Designing a minibinder for a DUF35 domain-containing protein

The binder covers a surface made mostly of the target's β-strands and neighbouring loops, with aromatic and aliphatic side chains, a strand edge open to backbone pairing, and a few charges. The target is a DUF35 domain-containing protein from Actinomycetes, possibly a single domain of it. Every structure and binding outcome here is a computer prediction, not a measurement.

Target: MAYLSPELFATTDPLRLAGSRCLNCGHVHFPPGEQCPNCAEGESRRFALPEHGVVWTWTVQRFAPKAPYVVADEGFMPFAVGYVDLDCVLVESVLLGPLDKLSIGTPVRLVSCQLGGSDDMQSYAFSA

Starting design, 87 residues: QDDLSLSKEEFQRLLDEMRRNKDDPEKAAKLPQQFHFEAEEGPDGEPRFVLKKQAPSKKTYSPRQIREAFRPFYRLLRRLLNGYPFQ

Backbone model:
């Protein structure tokens, strides 16, 4: 199984995203990286992020956008994108599961997800 | 009715104002706990951007966490404005 952005993962079996923690100020960030986005002098160290979190906020796209959006073979379906609160960091993600059950604080879990337009590549999502 | 429906141009202006308005960053950072946003099709086939009211969160955030929430929220709304899914 190939992943579209493999640098985002600490492991892929079991599936865990990677974040980084600044050695100077303790700021945790995603995507992972060696430079702290919070302080000018900090270097950050990579670590595995929790796989469970809660919905922090979210949006819903209820109709197919114009190009360059590509409608999947199944036709357009409304979808959610939001941020998941992993306690240490917020992670932007597609949110899977029934849209009418999404709310602030809804528990979600990290899963692999095949994004439209690429049959061979996996990415990540969080599922309620 | 609690929902607010914006044209693309109105939503664009809202986002530009949020970016420029630094006089009350705590108020701006609380919006993701009070509303979520949806893009839906309007009468002419043009997008409408709707603010849906949320029940208040019971989770308490420090002032630093509230300030740091602005960029994630702004980025999320910019993706919604542009009408494309992640890749």

At the start, the binder's second strand pairs with target V60 and R62. Its third helix lies across target W56, T59, V81 and Y83 and forms salt bridges with E92.

Trial 1. Changing Y to H at position 84 and F to V at position 86 is predicted to be highly detrimental to binding. Both sit in the binder's terminal loop, where Y84 has no lasting target contact and F86 rests against target V94. The variant has no reliable placement on the target. Valine may be too short to reach V94, but either change could be responsible. The starting design stays.

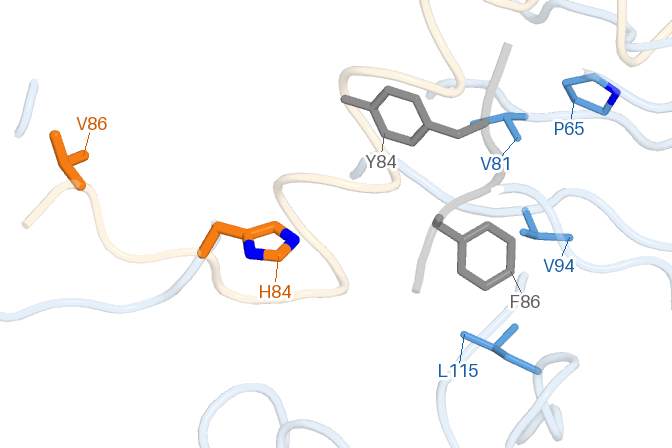
Y84H and F86V overlaid on the earlier pose near target P65, V81, V94 and L115, with old side chains gray, new ones orange and target residues blue. Dashes in these pictures mark polar contacts in a single prediction; the text goes by what most predictions agree on, which may be fewer bonds.

Trial 2. When A to F at position 39 is introduced, predicted binding is greatly weakened. Binder A39, in the second strand, makes backbone hydrogen bonds with target V60 and R62, and with F39 no convincing complex forms. A bulky ring probably does not fit where the strands come together. A39 is kept.

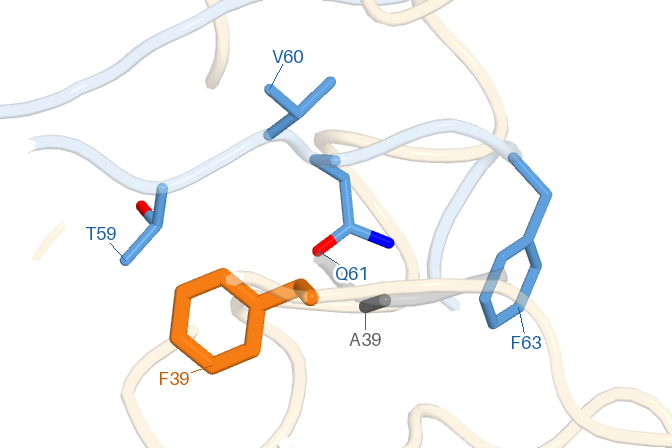
A39F overlaid on the earlier pose, with target T59, V60, Q61 and F63.

Trial 3. Modelling E to F at position 41 with Q to M at position 54 suggests much poorer binding. Binder E41, in the second strand, lies against target F63, and the loop residue Q54 against target I104. Hydrophobic replacements might seem suited to those partners, yet the binder finds no dependable position. The old contacts do not explain why, and both changes are dropped.

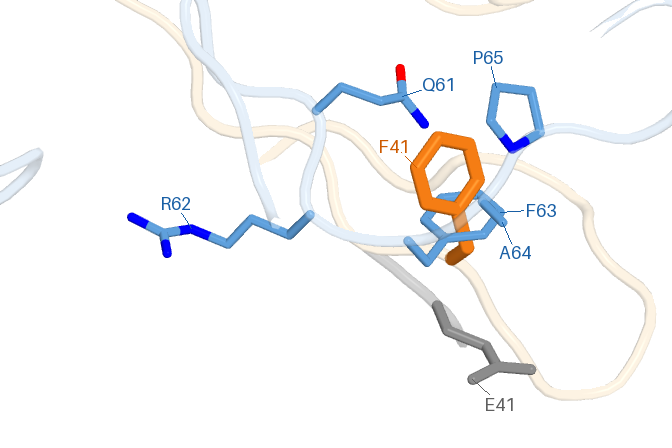
E41F overlaid on the earlier pose, with target Q61, R62, F63 and P65.

Trial 4. The predicted verdict on H to K at position 36 with Q to A at position 54 is much worse. Binder H36, in the second strand, leans on target W58, while Q54 meets I104. Losing a ring and shortening a side chain may strip too much cover from these hydrophobic residues. The variant's placement is uncertain, and it is set aside.

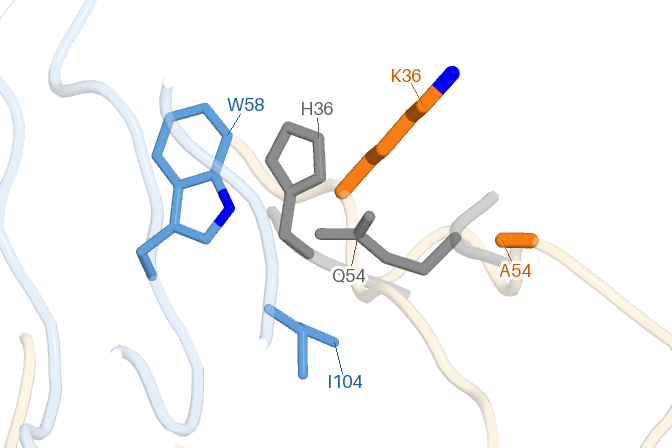
Q54A and H36K, with target W58 and I104.

Trial 5. Changing P to A at position 32 and A to P at position 55 is predicted to be beneficial. In the binder's second helix, A32 keeps the contact with target W56 and the backbone hydrogen bond to T57, though it no longer packs against T57. In the loop, P55 grazes target S103, where A55 had no lasting contact. Binder Q54 gains hydrogen bonds to target W58, S103 and the backbone of I104, while binder E46 loses its salt bridge to target K66. Proline may steady the loop and position Q54, although neither change is tested alone. This becomes the best design so far.

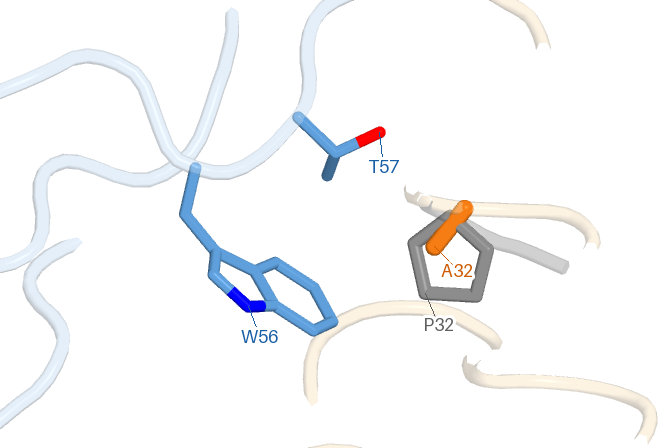
P32A, with target W56 and T57.

Trial 6. When E to D at position 41 and Q to L at position 54 enter the best design so far, predicted binding is greatly weakened. Aspartate keeps the charge but has less length to lay against target F63. Leucine cannot reproduce the side-chain hydrogen bonds of Q54 around target W58, S103 and I104. No reliable complex emerges to tell the effects apart, and neither change is kept.

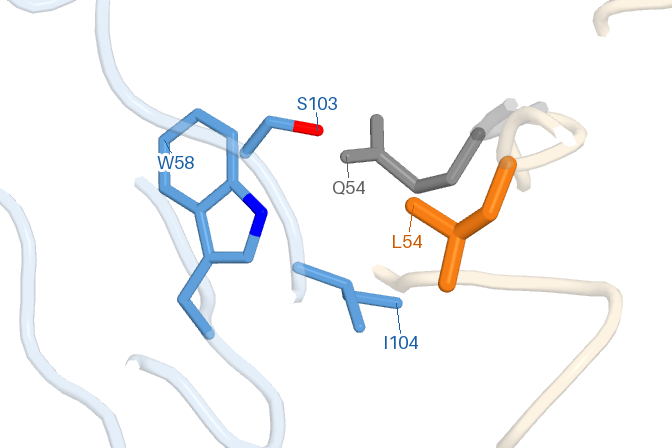
Q54L overlaid on the earlier pose, with target W58, S103 and I104.

Trial 7. Modelling Q to I at position 54 suggests better binding. The glutamine's hydrogen bonds give way to hydrophobic contact with both target W58 and I104. Elsewhere, binder Y61 gains a hydrogen bond to the W56 backbone, Q65 gains one to target D85, and P72 meets W56. Binder A32 loses its contacts with W56 and T57, and Q33 its hydrogen bond to the W56 backbone. The branched side chain seems to suit this nonpolar patch. Methionine and leucine here each came with a change at position 41, so their results need not reflect this site. The I54 variant becomes the best design so far.

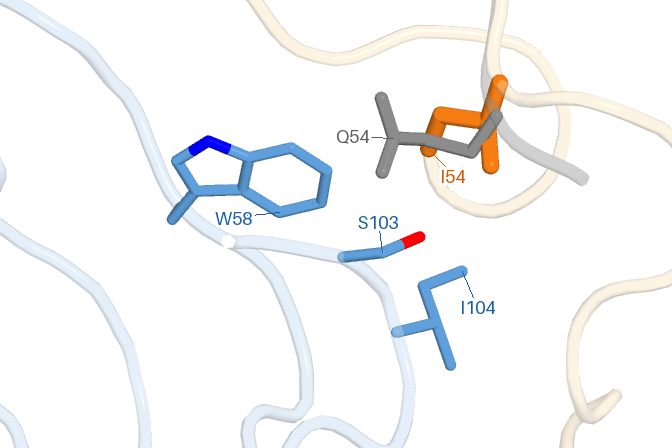
Q54I, with target W58, S103 and I104.

Trial 8. In a word, the prediction for P to L at position 85 is neutral. Neither residue holds a lasting target contact from the binder's terminal loop, so the added hydrophobic surface appears to go unused. Binder F86 loses contact with target V94 at little apparent cost. P85 stays.

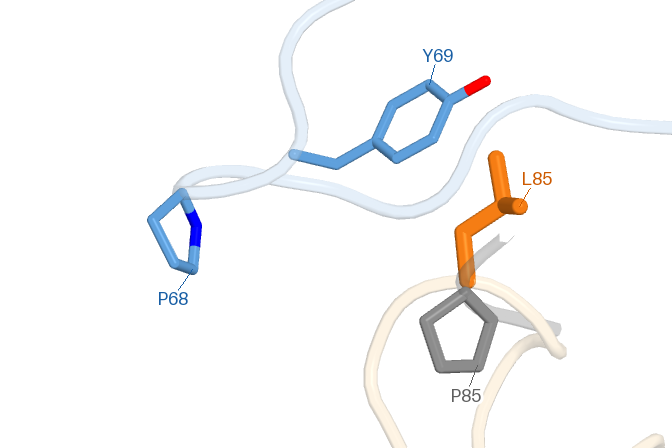
P85L, with target P68 and Y69.

Trial 9. Changing E to S at position 41 and L to Q at position 76 is predicted to be highly detrimental. Binder L76, in the third helix, nestles among target T57, W58, T59, V81 and G82, where a polar amide would probably be costly to bury. Serine also offers less surface to target F63. The variant has no settled binding position and is dropped.

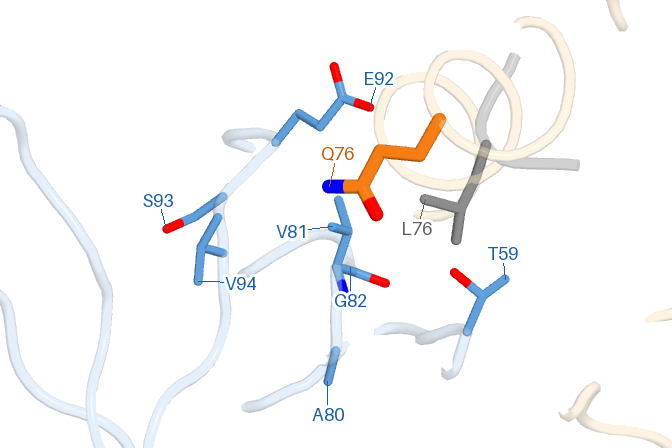
L76Q overlaid on the earlier pose, with target T59, V81, G82 and E92.

Trial 10. With F to P at position 37 and Q to F at position 65, predicted binding is greatly weakened. Binder F37 pairs backbone to backbone with target V60, and Q65, in the third helix, hydrogen-bonds to target D85. Proline lacks the backbone NH used in strand pairing, and phenylalanine has no polar group for D85. Either could explain the lack of a credible complex, and neither is kept.

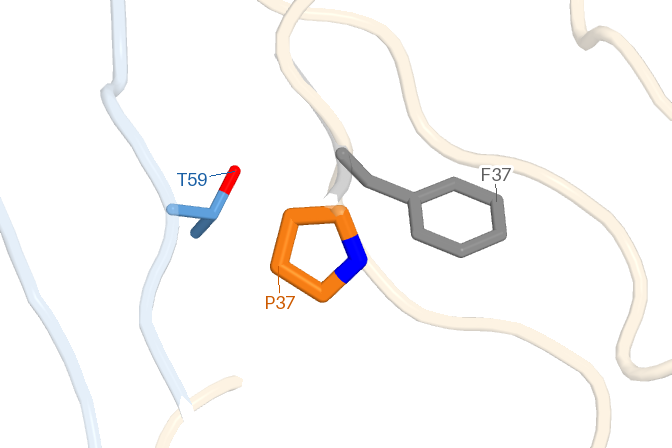
F37P, with target T59.

Trial 11. Modelling Y to I at position 61 suggests much poorer binding. From a binder loop, Y61 touches target W56 and I104 and hydrogen-bonds to the W56 backbone. With I61 the binder cannot be placed reliably. Hydrophobicity alone appears insufficient here, perhaps because the ring's reach or its hydroxyl is needed. Y61 stays.

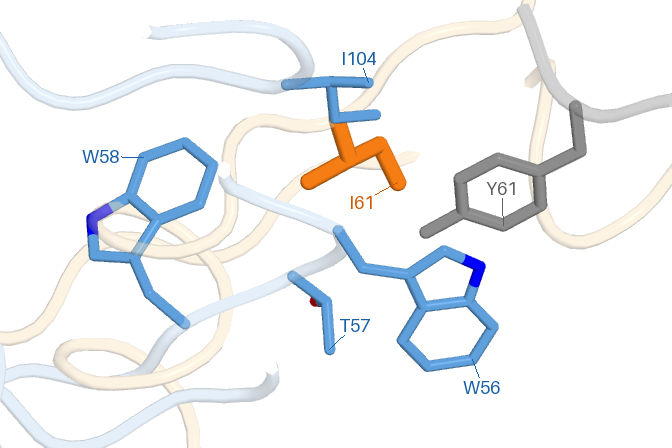
Y61I overlaid on the earlier pose, with target W56, T57, W58 and I104.

Trial 12. The predicted verdict on Q to V at position 33 is worse. From the second helix, binder Q33 rests against target I104, which the shorter valine only brushes. Valine is also less at home in a helix. Binder F86 loses target V94 again, but that was tolerated in trial 8, so the local effects seem the likelier cause. Q33 stays.

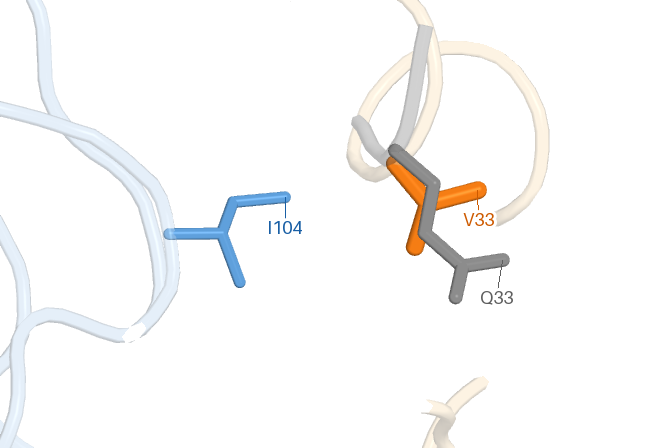
Q33V, with target I104.

Trial 13. Changing F to T at position 37 and P to S at position 47 is predicted to be highly detrimental. Threonine could in principle keep the backbone pairing with target V60, but it removes a ring that may support the binder's fold. Serine replaces the third-strand proline that lies against target F63. No trustworthy placement remains, and the pair is discarded.

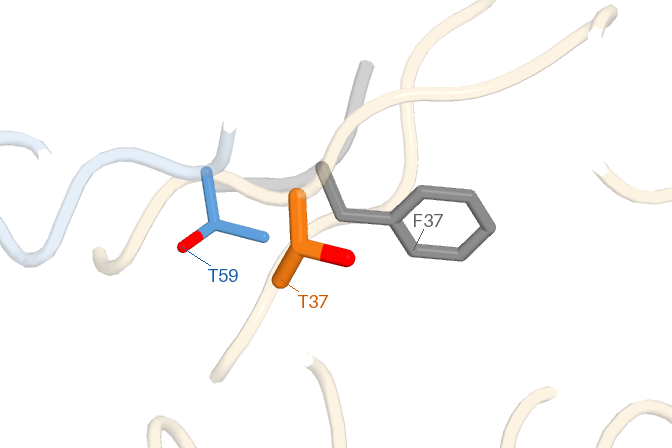
F37T overlaid on the earlier pose, with target T59.

Trial 14. When Q to I at position 33 and K to Q at position 59 are introduced, predicted binding is greatly weakened. Binder Q33 contacts target I104, while the loop residue K59 only skims I104 and G105. Like valine, isoleucine branches near the backbone and may fit position 33 poorly. These modest contacts do not explain why the whole complex becomes uncertain. Neither change is kept.

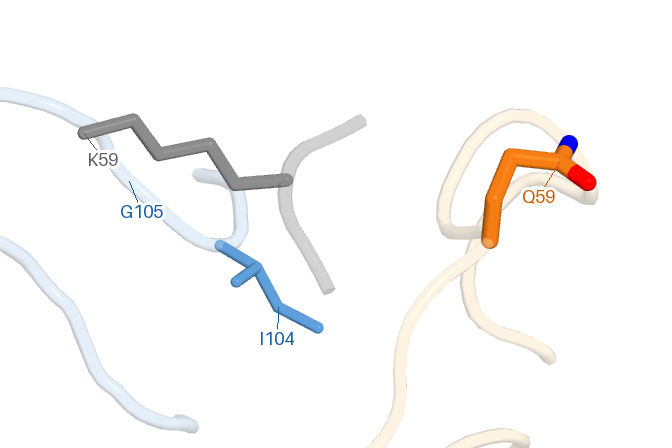
K59Q overlaid on the earlier pose, with target I104 and G105.

Trial 15. Modelling Q to E at position 33 with L to I at position 76 suggests much poorer binding. Glutamate brings a charge beside nonpolar target I104. Isoleucine keeps position 76 hydrophobic but changes the shape presented to the patch around target T59 and V81. Either may contribute to the absence of a well-defined complex, and both are dropped.

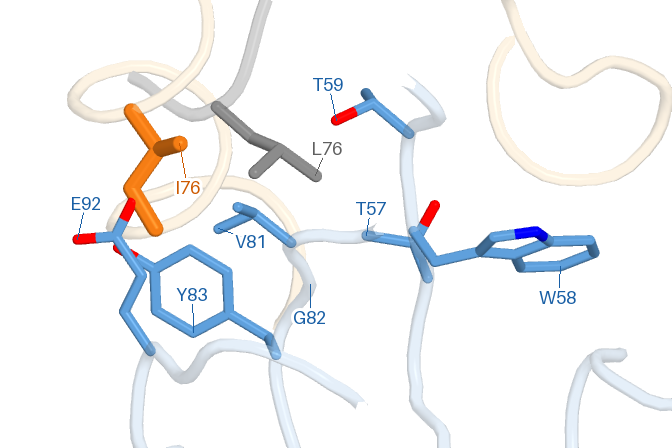
L76I overlaid on the earlier pose, with target T57, W58, T59, V81 and G82.

Trial 16. For F to Y at position 37, the prediction comes out much worse. Binder Y37 keeps the backbone hydrogen bonding to target V60, so the contacts do not explain the drop. The added hydroxyl may be hard to accommodate in a site that suits a plain ring. F37 stays.

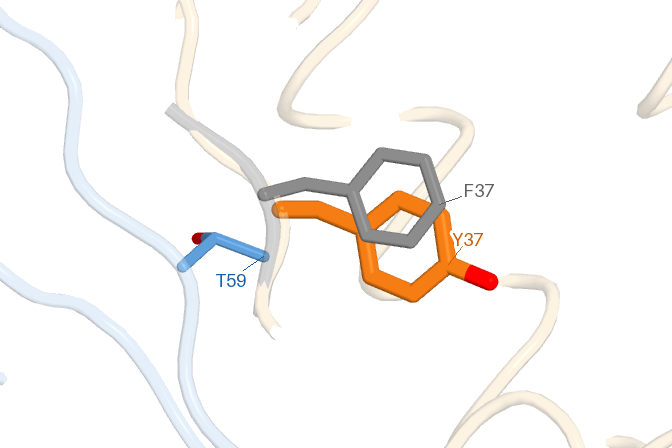
F37Y, with target T59.

Trial 17. Changing E to M at position 38 and P to R at position 85 is predicted to be highly detrimental. Binder E38, in the second strand, lies against target V60 and forms a salt bridge with R62, which methionine cannot make. P85 has no lasting contact, and the variant has no reliable placement. The lost charge pair is the likelier cause, though arginine at position 85 is untested alone. Neither change is kept.

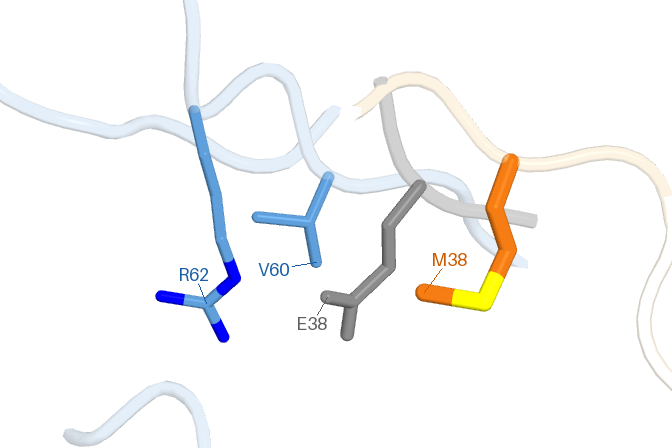
E38M overlaid on the earlier pose, with target V60 and R62.

The best design overall comes from trial 7 and carries P to A at position 32, Q to I at position 54 and A to P at position 55. It is predicted to bind far better than the start, with a confidently modelled interface.

Final design: QDDLSLSKEEFQRLLDEMRRNKDDPEKAAKLAQQFHFEAEEGPDGEPRFVLKKIPPSKKTYSPRQIREAFRPFYRLLRRLLNGYPFQ

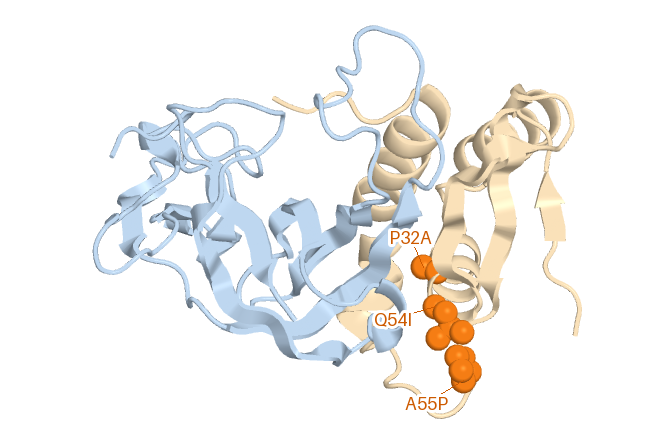
The whole final complex, with the target pale blue, the binder pale orange and side chains that differ from the start as orange spheres.

Against this target, the predictions favor a paired strand beside a well-covered hydrophobic patch. Binder F37 and A39 supply the backbone pairing with target V60 and R62, and do best as a plain aromatic ring and a small side chain. Around target W56, W58 and I104, the predictions favor isoleucine at binder position 54, tyrosine at 61 and the reach of glutamine at 33. A32 and P55 are supported only as a pair.

The favored design also lays binder H36 against target W58, E41 and P47 against F63, and A69, P72 and F73 against W56, with L76 and L80 over the T59 region. Its polar links join binder E38 to target R62, Q65 to D85, and R75 and R79 to E92. These residues were changed only in pairs or not at all, so their individual importance is less certain. The predictions argue against bulk at position 39, a hydroxyl on the ring at 37, isoleucine at 61 and valine at 33, and more tentatively against replacing L76 or removing the charge at 38.